# Design review: an antibody Fv against a RelE/ParE family toxin

The target is a RelE/ParE family toxin from a type II toxin-antitoxin system of Gammaproteobacteria.

Target sequence: MSSKYKIRKKALMDLEKIWLYTFNHWGVEQADDYVRLITDKFEWLAENPKAGQPRHEIKSGYLSALAGSHLIFYKLTRHQPDIVSVIHQKADISSRVGSPKEKFLP

Starting Fv: VH: QVQLVQSGAEVKKPGSSVKVSCKASGYTFTSYAIHWVRQAPGQGLEWMGIINPLLGFAYYNQRFKGRVTITADESTSTAYMELSSLRSEDTAVYYCARDGSPRSPLAYWGQGTLVTVSS VL: DIVMTQTPLSLSVTPGQPASISCRSSQSLLDKLDEENLHWYLQKPGQSPQLLIYKASNRASGVPDRFSGSGSGTDFTLKISRVEAEDVGVYYCMQTVEAPYTFGQGTKLEIK

This is the structural model for those sequences.
């Protein structure tokens, strides 16, 4: 656990789902590596907090950043990332607003 | 050097629970998965489950029907396995084991913890 | 669950002679990354298991080159080219292609 960023319960649940999915399809080695790739990005964002793409269409003050096949959604409090969720890039946006042109994926 | 040091032997009554500890040293605790494996006297090896210590994600052998809980405490570099509703057939040596590098399964083993379940 | 079947279950060998242990799985151990997820362990008397061979044919660190592994799919073999007294113990194969991970029954190796 790093004091460089905060991680919300929702984001931890998202990571657990990602770990379980990867574990069941590729095994523990790949699951651990992939989750580490994502958590390394959290640390990178702590050092580069404004590097994410602004996502005002979702909520004011939200940013996103890509890690592997997933988007990290976060906001900033005093330059500290607050990790809100981790969503597969194909599930982006539509899940929040019910867009007719996209479907949710887990 | 990598070491896994387990808690001491225990004698338990049927229906109770046991919690075995596995203290890791010589490496970054959160970087490697920890498995739990048991061996009944004179018998083979049985895999119980695995934990990712970084975030505490665990996967269990369904054979234990939710009786096993595996946890990790980063602050003490210690993994735990708790087995509940103990039966006499749970008498075994319980091992923790860490995956190796280059990611070879169960490359480092604790010394084992004998748990005896008797009335 | 994947069933792992070892043969023989017991083996008595004269020092210096070769030994061979077979492990068969109820389904293929080849994963989506084209690796064979079959591993071999030795448990010497009174000791914890130790890794000998991982991913079918790779020797673990510190394991003598008289130990070798081979095989693919569902049929795997551990060979010891010249058995030594320190090789006494029980040998287990294990699969990690699919949870729950499962071991063979073990093969006890003794010296004649």
């Amino acid at each position: 656990m790093s004091s460089k960023y905060k991680i919300r319960k929702k984001a931890l649940m998202d990571l657990e789902k990602i770990w379980l999915y990867t574990f069941n399809h590729w095994g523990v080695e790949q699951a651990d590596d992939y989750v580490r790739l994502i958590t390394d990005k959290f640390e990178w964002l702590a050092e580069n907090p404004k590097a994410g793409q602004p996502r005002h269409e979702i909520k004011s003050g939200y940013l996103s950043a890509l890690a592997g096949s997933h988007l990290i959604f976060y906001k900033l409090t005093r330059h500290q990332p607050d990790i809100v969720s981790v969503i597969h890039q194909k599930a982006d946006i539509s899940s929040r607003v019910g867009s007719p042109k996209e479907k949710f994926l887990p | 050097q990598v070491q896994l040091v387990q808690s001491g032997a225990e004698v338990k009554k049927p229906g109770s629970s046991v919690k075995v500890s596995c203290k890791a040293s010589g490496y970054t605790f959160t970087s490697y998965a920890i498995h739990w494996v048991r061996q009944a006297p004179g018998q083979g090896l049985e895999w119980m489950g695995i934990i990712n210590p970084l975030l505490g994600f665990a996967y269990y052998n369904q054979r234990f029907k939710g009786r096993v809980t595996i946890t990790a405490d980063e602050s003490t570099s210690t993994a735990y396995m708790e087995l509940s509703s103990l039966r006499s057939e749970d008498t075994a040596v319980y091992y923790c084991a860490r995956d190796g590098s280059p990611r070879s399964p169960l490359a480092y083993w604790g010394q084992g913890t004998l748990v005896t379940v008797s009335s | 669950d994947i069933v792992m079947t070892q043969t023989p279950l017991s083996l008595s060998v004269t020092p210096g002679q070769p030994a061979s242990i077979s492990c068969r799985s109820s389904q293929s151990l080849l994963d989506k990354l084209d690796e064979e997820n079959l591993h071999w362990y030795l448990q010497k008397p009174g000791q914890s298991p130790q890794l000998l061979i991982y991913k079918a044919s790779n020797r673990a660190s510190g394991v003598p080159d008289r130990f070798s592994g081979s095989g693919s799919g569902t049929d795997f073999t551990l060979k010891i080219s010249r058995v030594e007294a320190e090789d006494v113990g029980v040998y287990y194969c294990m699969q990690t292609v699919e949870a729950p991970y499962t071991f063979g029954q073990g093969t006890k190796l003794e010296i004649k």

The site is helical and runs from L12 to T39 of the target, mixing hydrophobic residues such as L15, W19, F23 and V28 with charged ones such as E29, D32 and R36. Numbering is sequential along each chain and follows no antibody scheme. All structures and effects on binding are computed rather than measured, and may be mistaken.

## Heavy-chain CDR2 and the light-chain loops

The first design makes the heavy-chain edit F57W, where the phenylalanine rests against target L15, E16 and W19. Predicted affinity decreases sharply, and the Fv can no longer be placed reliably. The larger indole may not fit this stretch of helix.

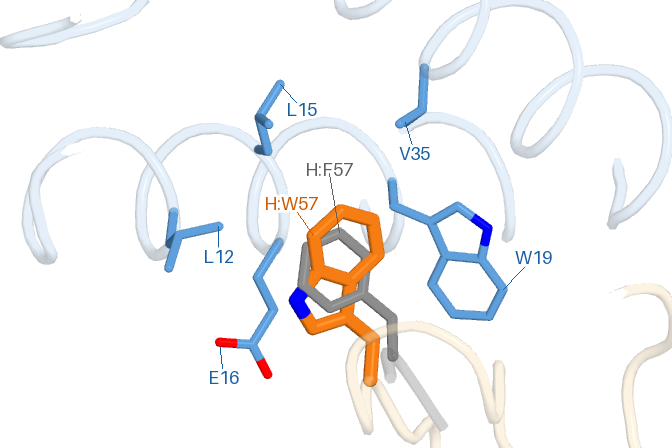
Heavy-chain F57W is shown with the old side chain in gray, the new one in orange, and target L12, L15, E16, W19 and V35 in blue. Dashes in these pictures mark polar contacts in a single prediction; the text goes by what most predictions agree on, which may be fewer bonds.

Next, heavy-chain L54K + L55N is combined with light-chain K32L. Heavy-chain L54 grazes target T39 and heavy-chain L55 lies against target L12 and L15, while light-chain K32 meets target W26 and hydrogen-bonds to the H25 backbone. By the model, this design is far less likely to bind. Its pose is uncertain, and the edits' separate effects cannot be read from it.

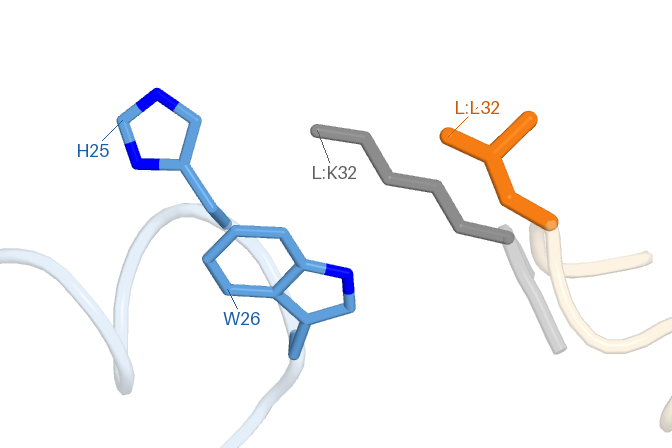
Light-chain K32L is overlaid on the earlier design's pose, beside target H25 and W26.

Heavy-chain I50L + F57M comes with light-chain Y101F. Heavy-chain I50 presses on target F23 and V28, which light-chain Y101 only brushes, and heavy-chain F57 covers target L15, E16 and W19. The combination is computed to be strongly unfavorable and yields no dependable structure. All the replacements are hydrophobic, so shape probably matters as well.

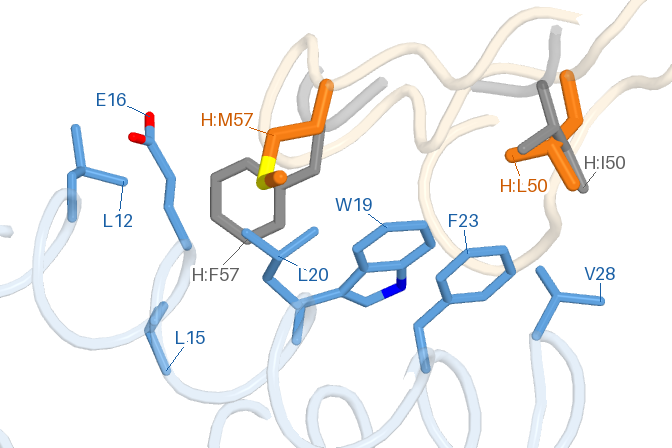
Heavy-chain F57M + I50L appears with target residues including L15, W19, F23 and V28.

Heavy-chain N52L replaces an asparagine that leans on target W19 and hydrogen-bonds to D32. Predicted affinity is about unchanged, and the edit is not kept. The leucine contacts target W19, D32 and V35, so added packing may offset the lost hydrogen bond. Elsewhere, light-chain L33 reaches target W26, and heavy-chain D99 comes near the like charge of target D32.

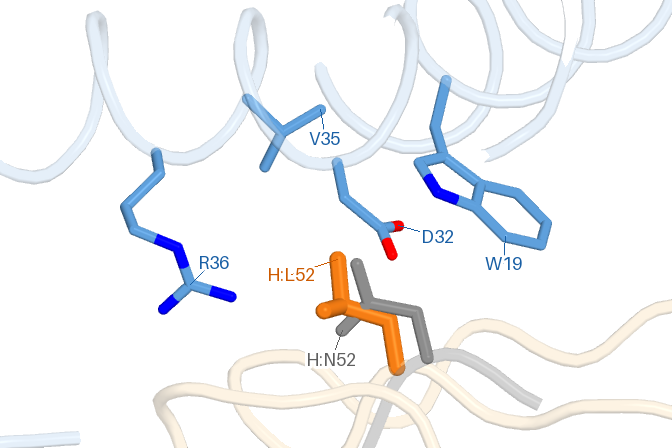
Heavy-chain N52L is drawn with target W19, D32, V35 and R36.

Light-chain A99I enlarges a residue that sits against target F23. The model makes binding much less likely and settles on no clear pose. A gap that suits a methyl group may be too tight for a branched side chain.

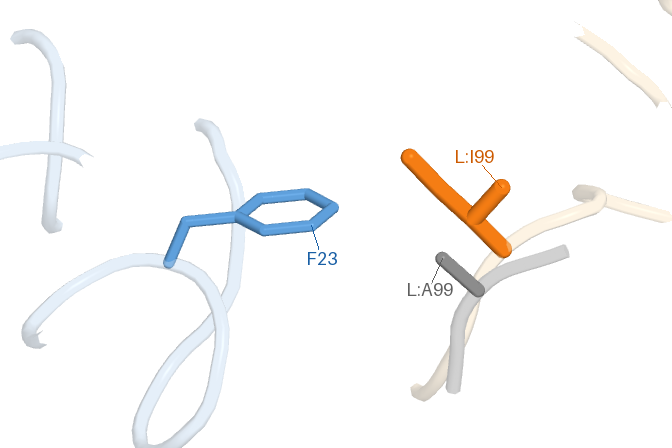
Light-chain A99I is shown beside target F23.

Another design joins heavy-chain I50M + Y59Q to light-chain Y101F. Heavy-chain I50 contacts target F23 and V28, light-chain Y101 skims the same pair, and heavy-chain Y59 lies on target W19 and F23. A large decrease in predicted affinity follows, with no trustworthy contacts to inspect. Disturbed packing around target F23 is plausible, though no single edit can be blamed.

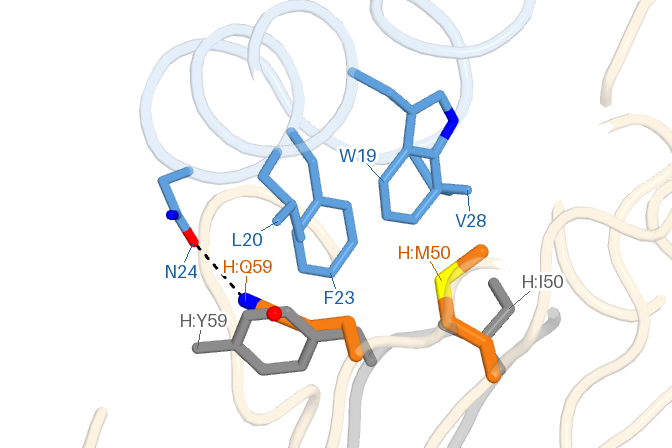
Heavy-chain Y59Q + I50M appears with target W19, L20, F23, N24 and V28.

Light-chain L33D puts an acid in place of a leucine that touches target Q30. The edit is computed to be unfavorable, though less severely than the earlier losses, and the pose becomes uncertain. Aspartate offers less nonpolar surface and may be repelled by target E29.

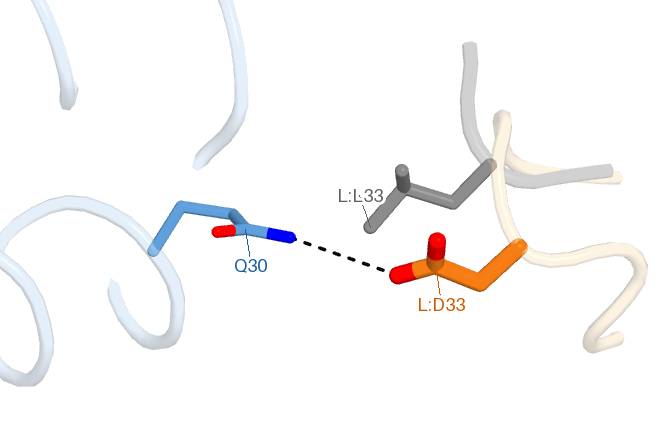
Light-chain L33D is shown beside target Q30.

Light-chain Y101F on its own removes the hydroxyl from a ring at the fringe of target F23 and V28. By the model, binding is about as likely as before. The phenylalanine still brushes target F23. The hydroxyl seems dispensable, which points to the heavy-chain edits in the earlier combinations containing this one.

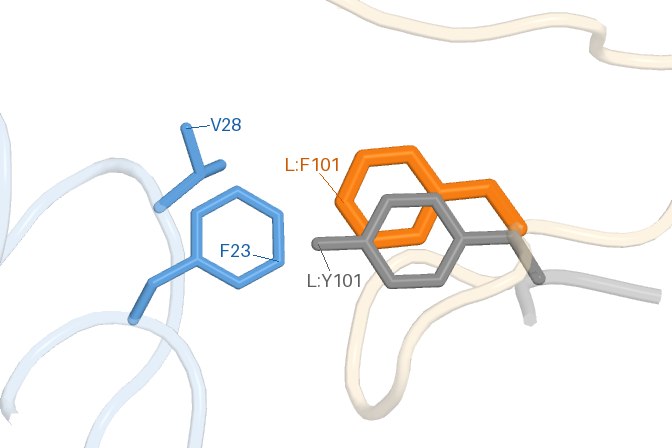
Light-chain Y101F is drawn with target F23 and V28.

Heavy-chain L55N, also made alone, changes the leucine lying against target L12 and L15. Predicted affinity decreases steeply, and no reliable complex emerges. A polar amide is probably a poor partner for these leucines, and this edit could by itself account for the loss in the second design.

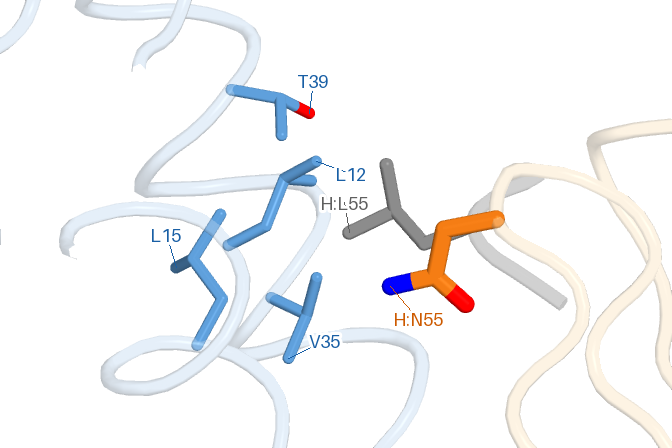
Heavy-chain L55N is overlaid on the earlier design's pose, with target L12, L15, V35 and T39.

Heavy-chain N52D turns the amide that contacts target W19 and hydrogen-bonds to D32 into a carboxylate. This is computed to be highly unfavorable, leaving the Fv's position unresolved. Size hardly changes, so the likely cause is the swap of a hydrogen-bond donor for a charge that repels target D32. The starting Fv remains the best design so far.

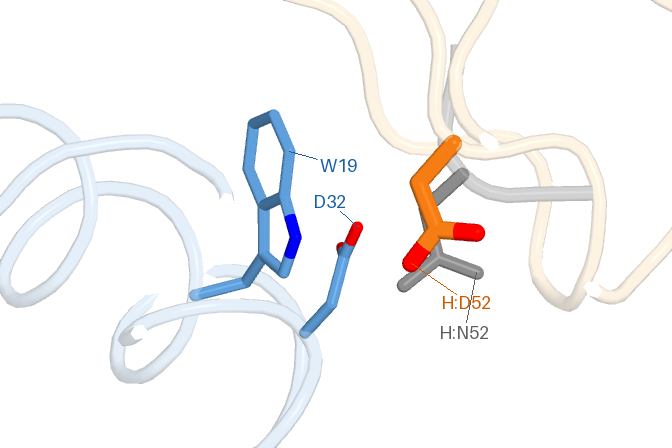
Heavy-chain N52D is shown with target W19 and D32.

## Around target V28 and F23

Heavy-chain A33P + S101N is made together with light-chain P100S. Heavy-chain A33 lightly touches target V28 and D32, and the other positions have no lasting contact with the target. Predicted affinity increases, making this the best design so far, and all three edits carry forward. Heavy-chain P33 now rests on target V28 and light-chain L33 reaches target W26, while the new asparagine and serine make no steady contact. Closer packing or altered loop shape could be responsible, but the credit cannot be divided.

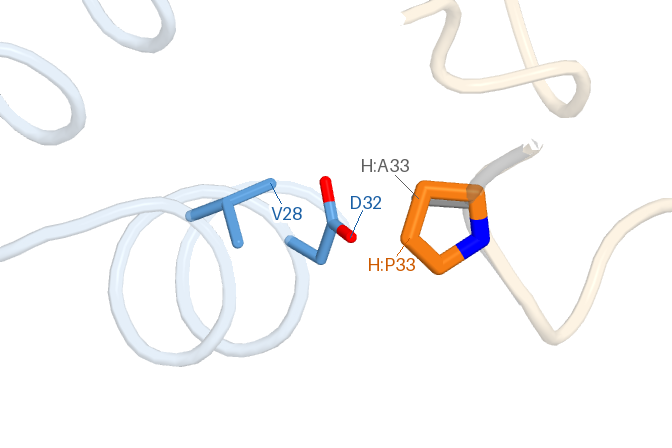
Heavy-chain A33P is drawn with target V28 and D32.

On that background, heavy-chain Y59V shortens the residue lying on target W19 and F23. The edit is computed to be favorable and is kept. Valine holds both contacts, although light-chain L33 loses target W26. A ring is apparently unnecessary here, and a compact hydrophobic group may fit the target's aromatics more easily.

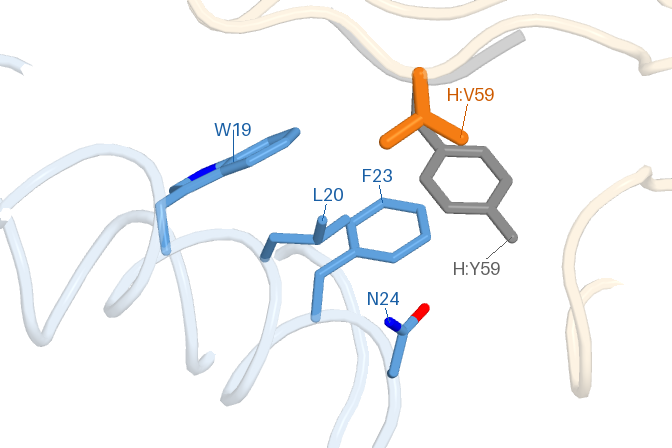
Heavy-chain Y59V appears with target W19, L20, F23 and N24.

## Heavy-chain loops along target E29 to T39

Heavy-chain P53T replaces a CDR2 proline that has no persistent target contact. The design is more likely to bind, by the model, and becomes the best design so far. Threonine makes no steady contact either, but nearby heavy-chain L55 gains target V35. The benefit may be indirect, through a loop that settles differently without proline.

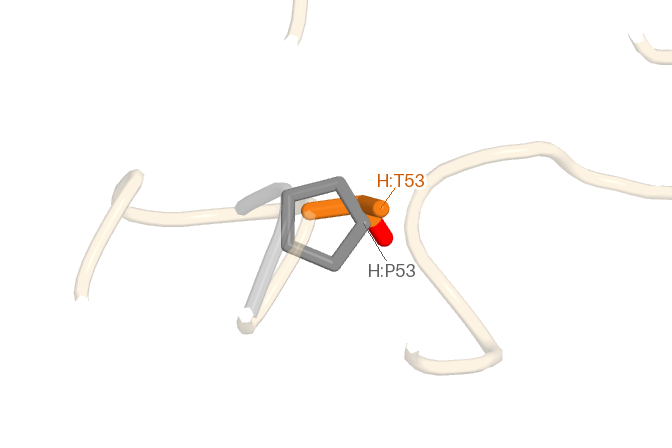
Heavy-chain P53T is shown with no target residue close enough to draw.

Heavy-chain N52R puts a long, positive side chain where asparagine meets target W19 and hydrogen-bonds to D32. Predicted affinity decreases greatly. The arginine contacts target W19, D32 and V35 and forms a salt bridge with D32, and heavy-chain R103 gains one with target D33. However, the new charge lies near target R36, and heavy-chain L55 loses target V35. Repulsion and crowding probably outweigh the salt bridges.

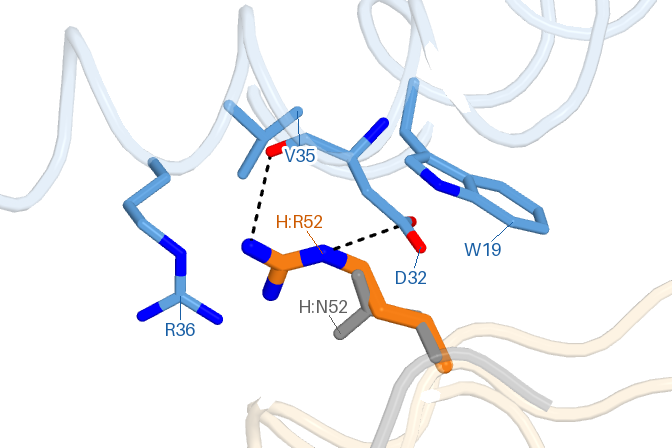
Heavy-chain N52R is drawn with target W19, D32, V35 and R36.

Heavy-chain R103K exchanges one basic residue for another where CDR3 rests against target E29. The computed effect is roughly neutral, so arginine stays. Lysine keeps the same contact, suggesting that the guanidinium group is not essential.

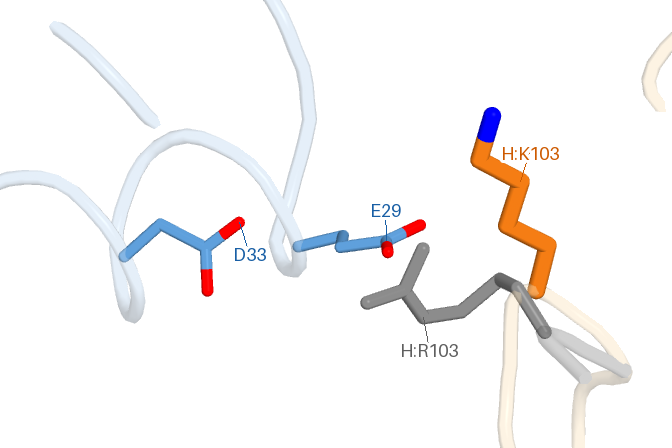
Heavy-chain R103K appears with target E29 and D33.

Heavy-chain N52W substitutes an indole for the amide beside target W19 and D32. By the model, binding becomes far less likely, and the arrangement of the complex is unclear. Since leucine is tolerated here in the starting Fv, excess bulk is a likelier cause than the missing hydrogen bond alone.

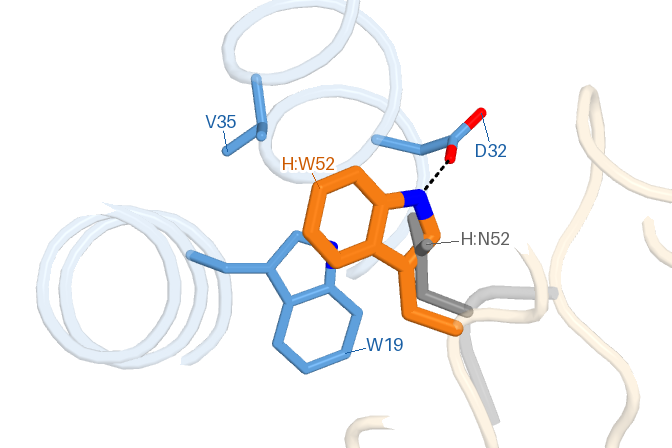
Heavy-chain N52W is shown with target W19, D32 and V35.

Heavy-chain L54E changes a leucine that only skims target R36 and T39. Predicted affinity stays about level, and the edit is not carried forward. Glutamate forms a salt bridge with target R36, but the cost of taking these charges partly out of water may cancel the gain.

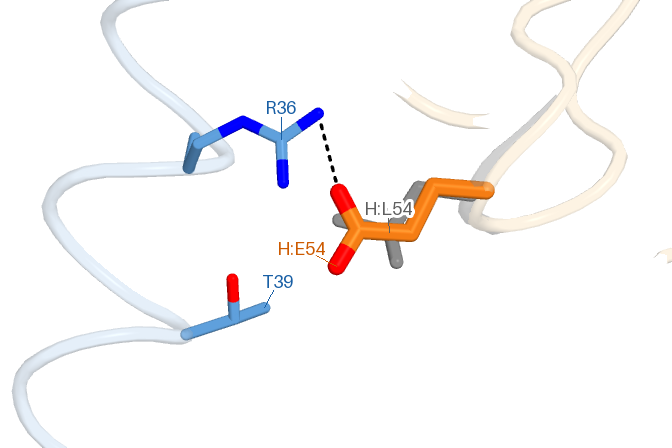
Heavy-chain L54E is drawn with target R36 and T39.

## The whole interface

The best design overall carries heavy-chain A33P + P53T + Y59V + S101N and light-chain P100S. Its predicted affinity is far higher than that of the starting Fv, and its interface is modelled with confidence.

Final Fv: VH: QVQLVQSGAEVKKPGSSVKVSCKASGYTFTSYPIHWVRQAPGQGLEWMGIINTLLGFAVYNQRFKGRVTITADESTSTAYMELSSLRSEDTAVYYCARDGNPRSPLAYWGQGTLVTVSS VL: DIVMTQTPLSLSVTPGQPASISCRSSQSLLDKLDEENLHWYLQKPGQSPQLLIYKASNRASGVPDRFSGSGSGTDFTLKISRVEAEDVGVYYCMQTVEASYTFGQGTKLEIK

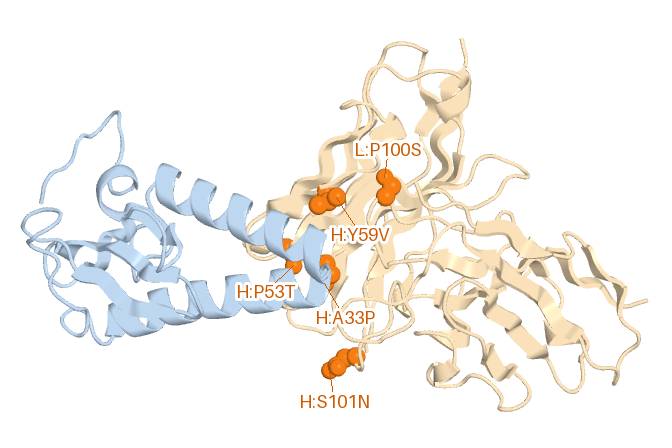
The final complex shows the target in pale blue and the Fv in pale orange, with side chains that differ from the start as orange spheres.

The predictions favor closely fitted hydrophobic side chains on heavy-chain CDR2. In the final design, its F57 covers target L12, L15, E16 and W19, its V59 meets target W19 and F23, and its I50 meets target F23 and V28. Heavy-chain L55 now lies on target V35 and T39. Valine is preferred to tyrosine at heavy-chain 59, and threonine to proline at 53. Support for heavy-chain I50, P33 and N101 and light-chain S100 comes only from combined edits.

Heavy-chain 52 suits a neutral side chain of modest size, either asparagine bonding to target D32 or leucine. On the light-chain side, the model favors a small A99 against target F23 and a nonpolar L33 against target Q30. Heavy-chain 54 and 103 and light-chain 101 tolerate the single edits tried.

The predictions argue against much added bulk at heavy-chain 52 and 57 or light-chain 99, either charge at heavy-chain 52, a polar amide at heavy-chain 55, and an acid at light-chain 33. New salt bridges bring no net predicted gain in these designs, so hydrophobic fit and loop shape appear to matter more.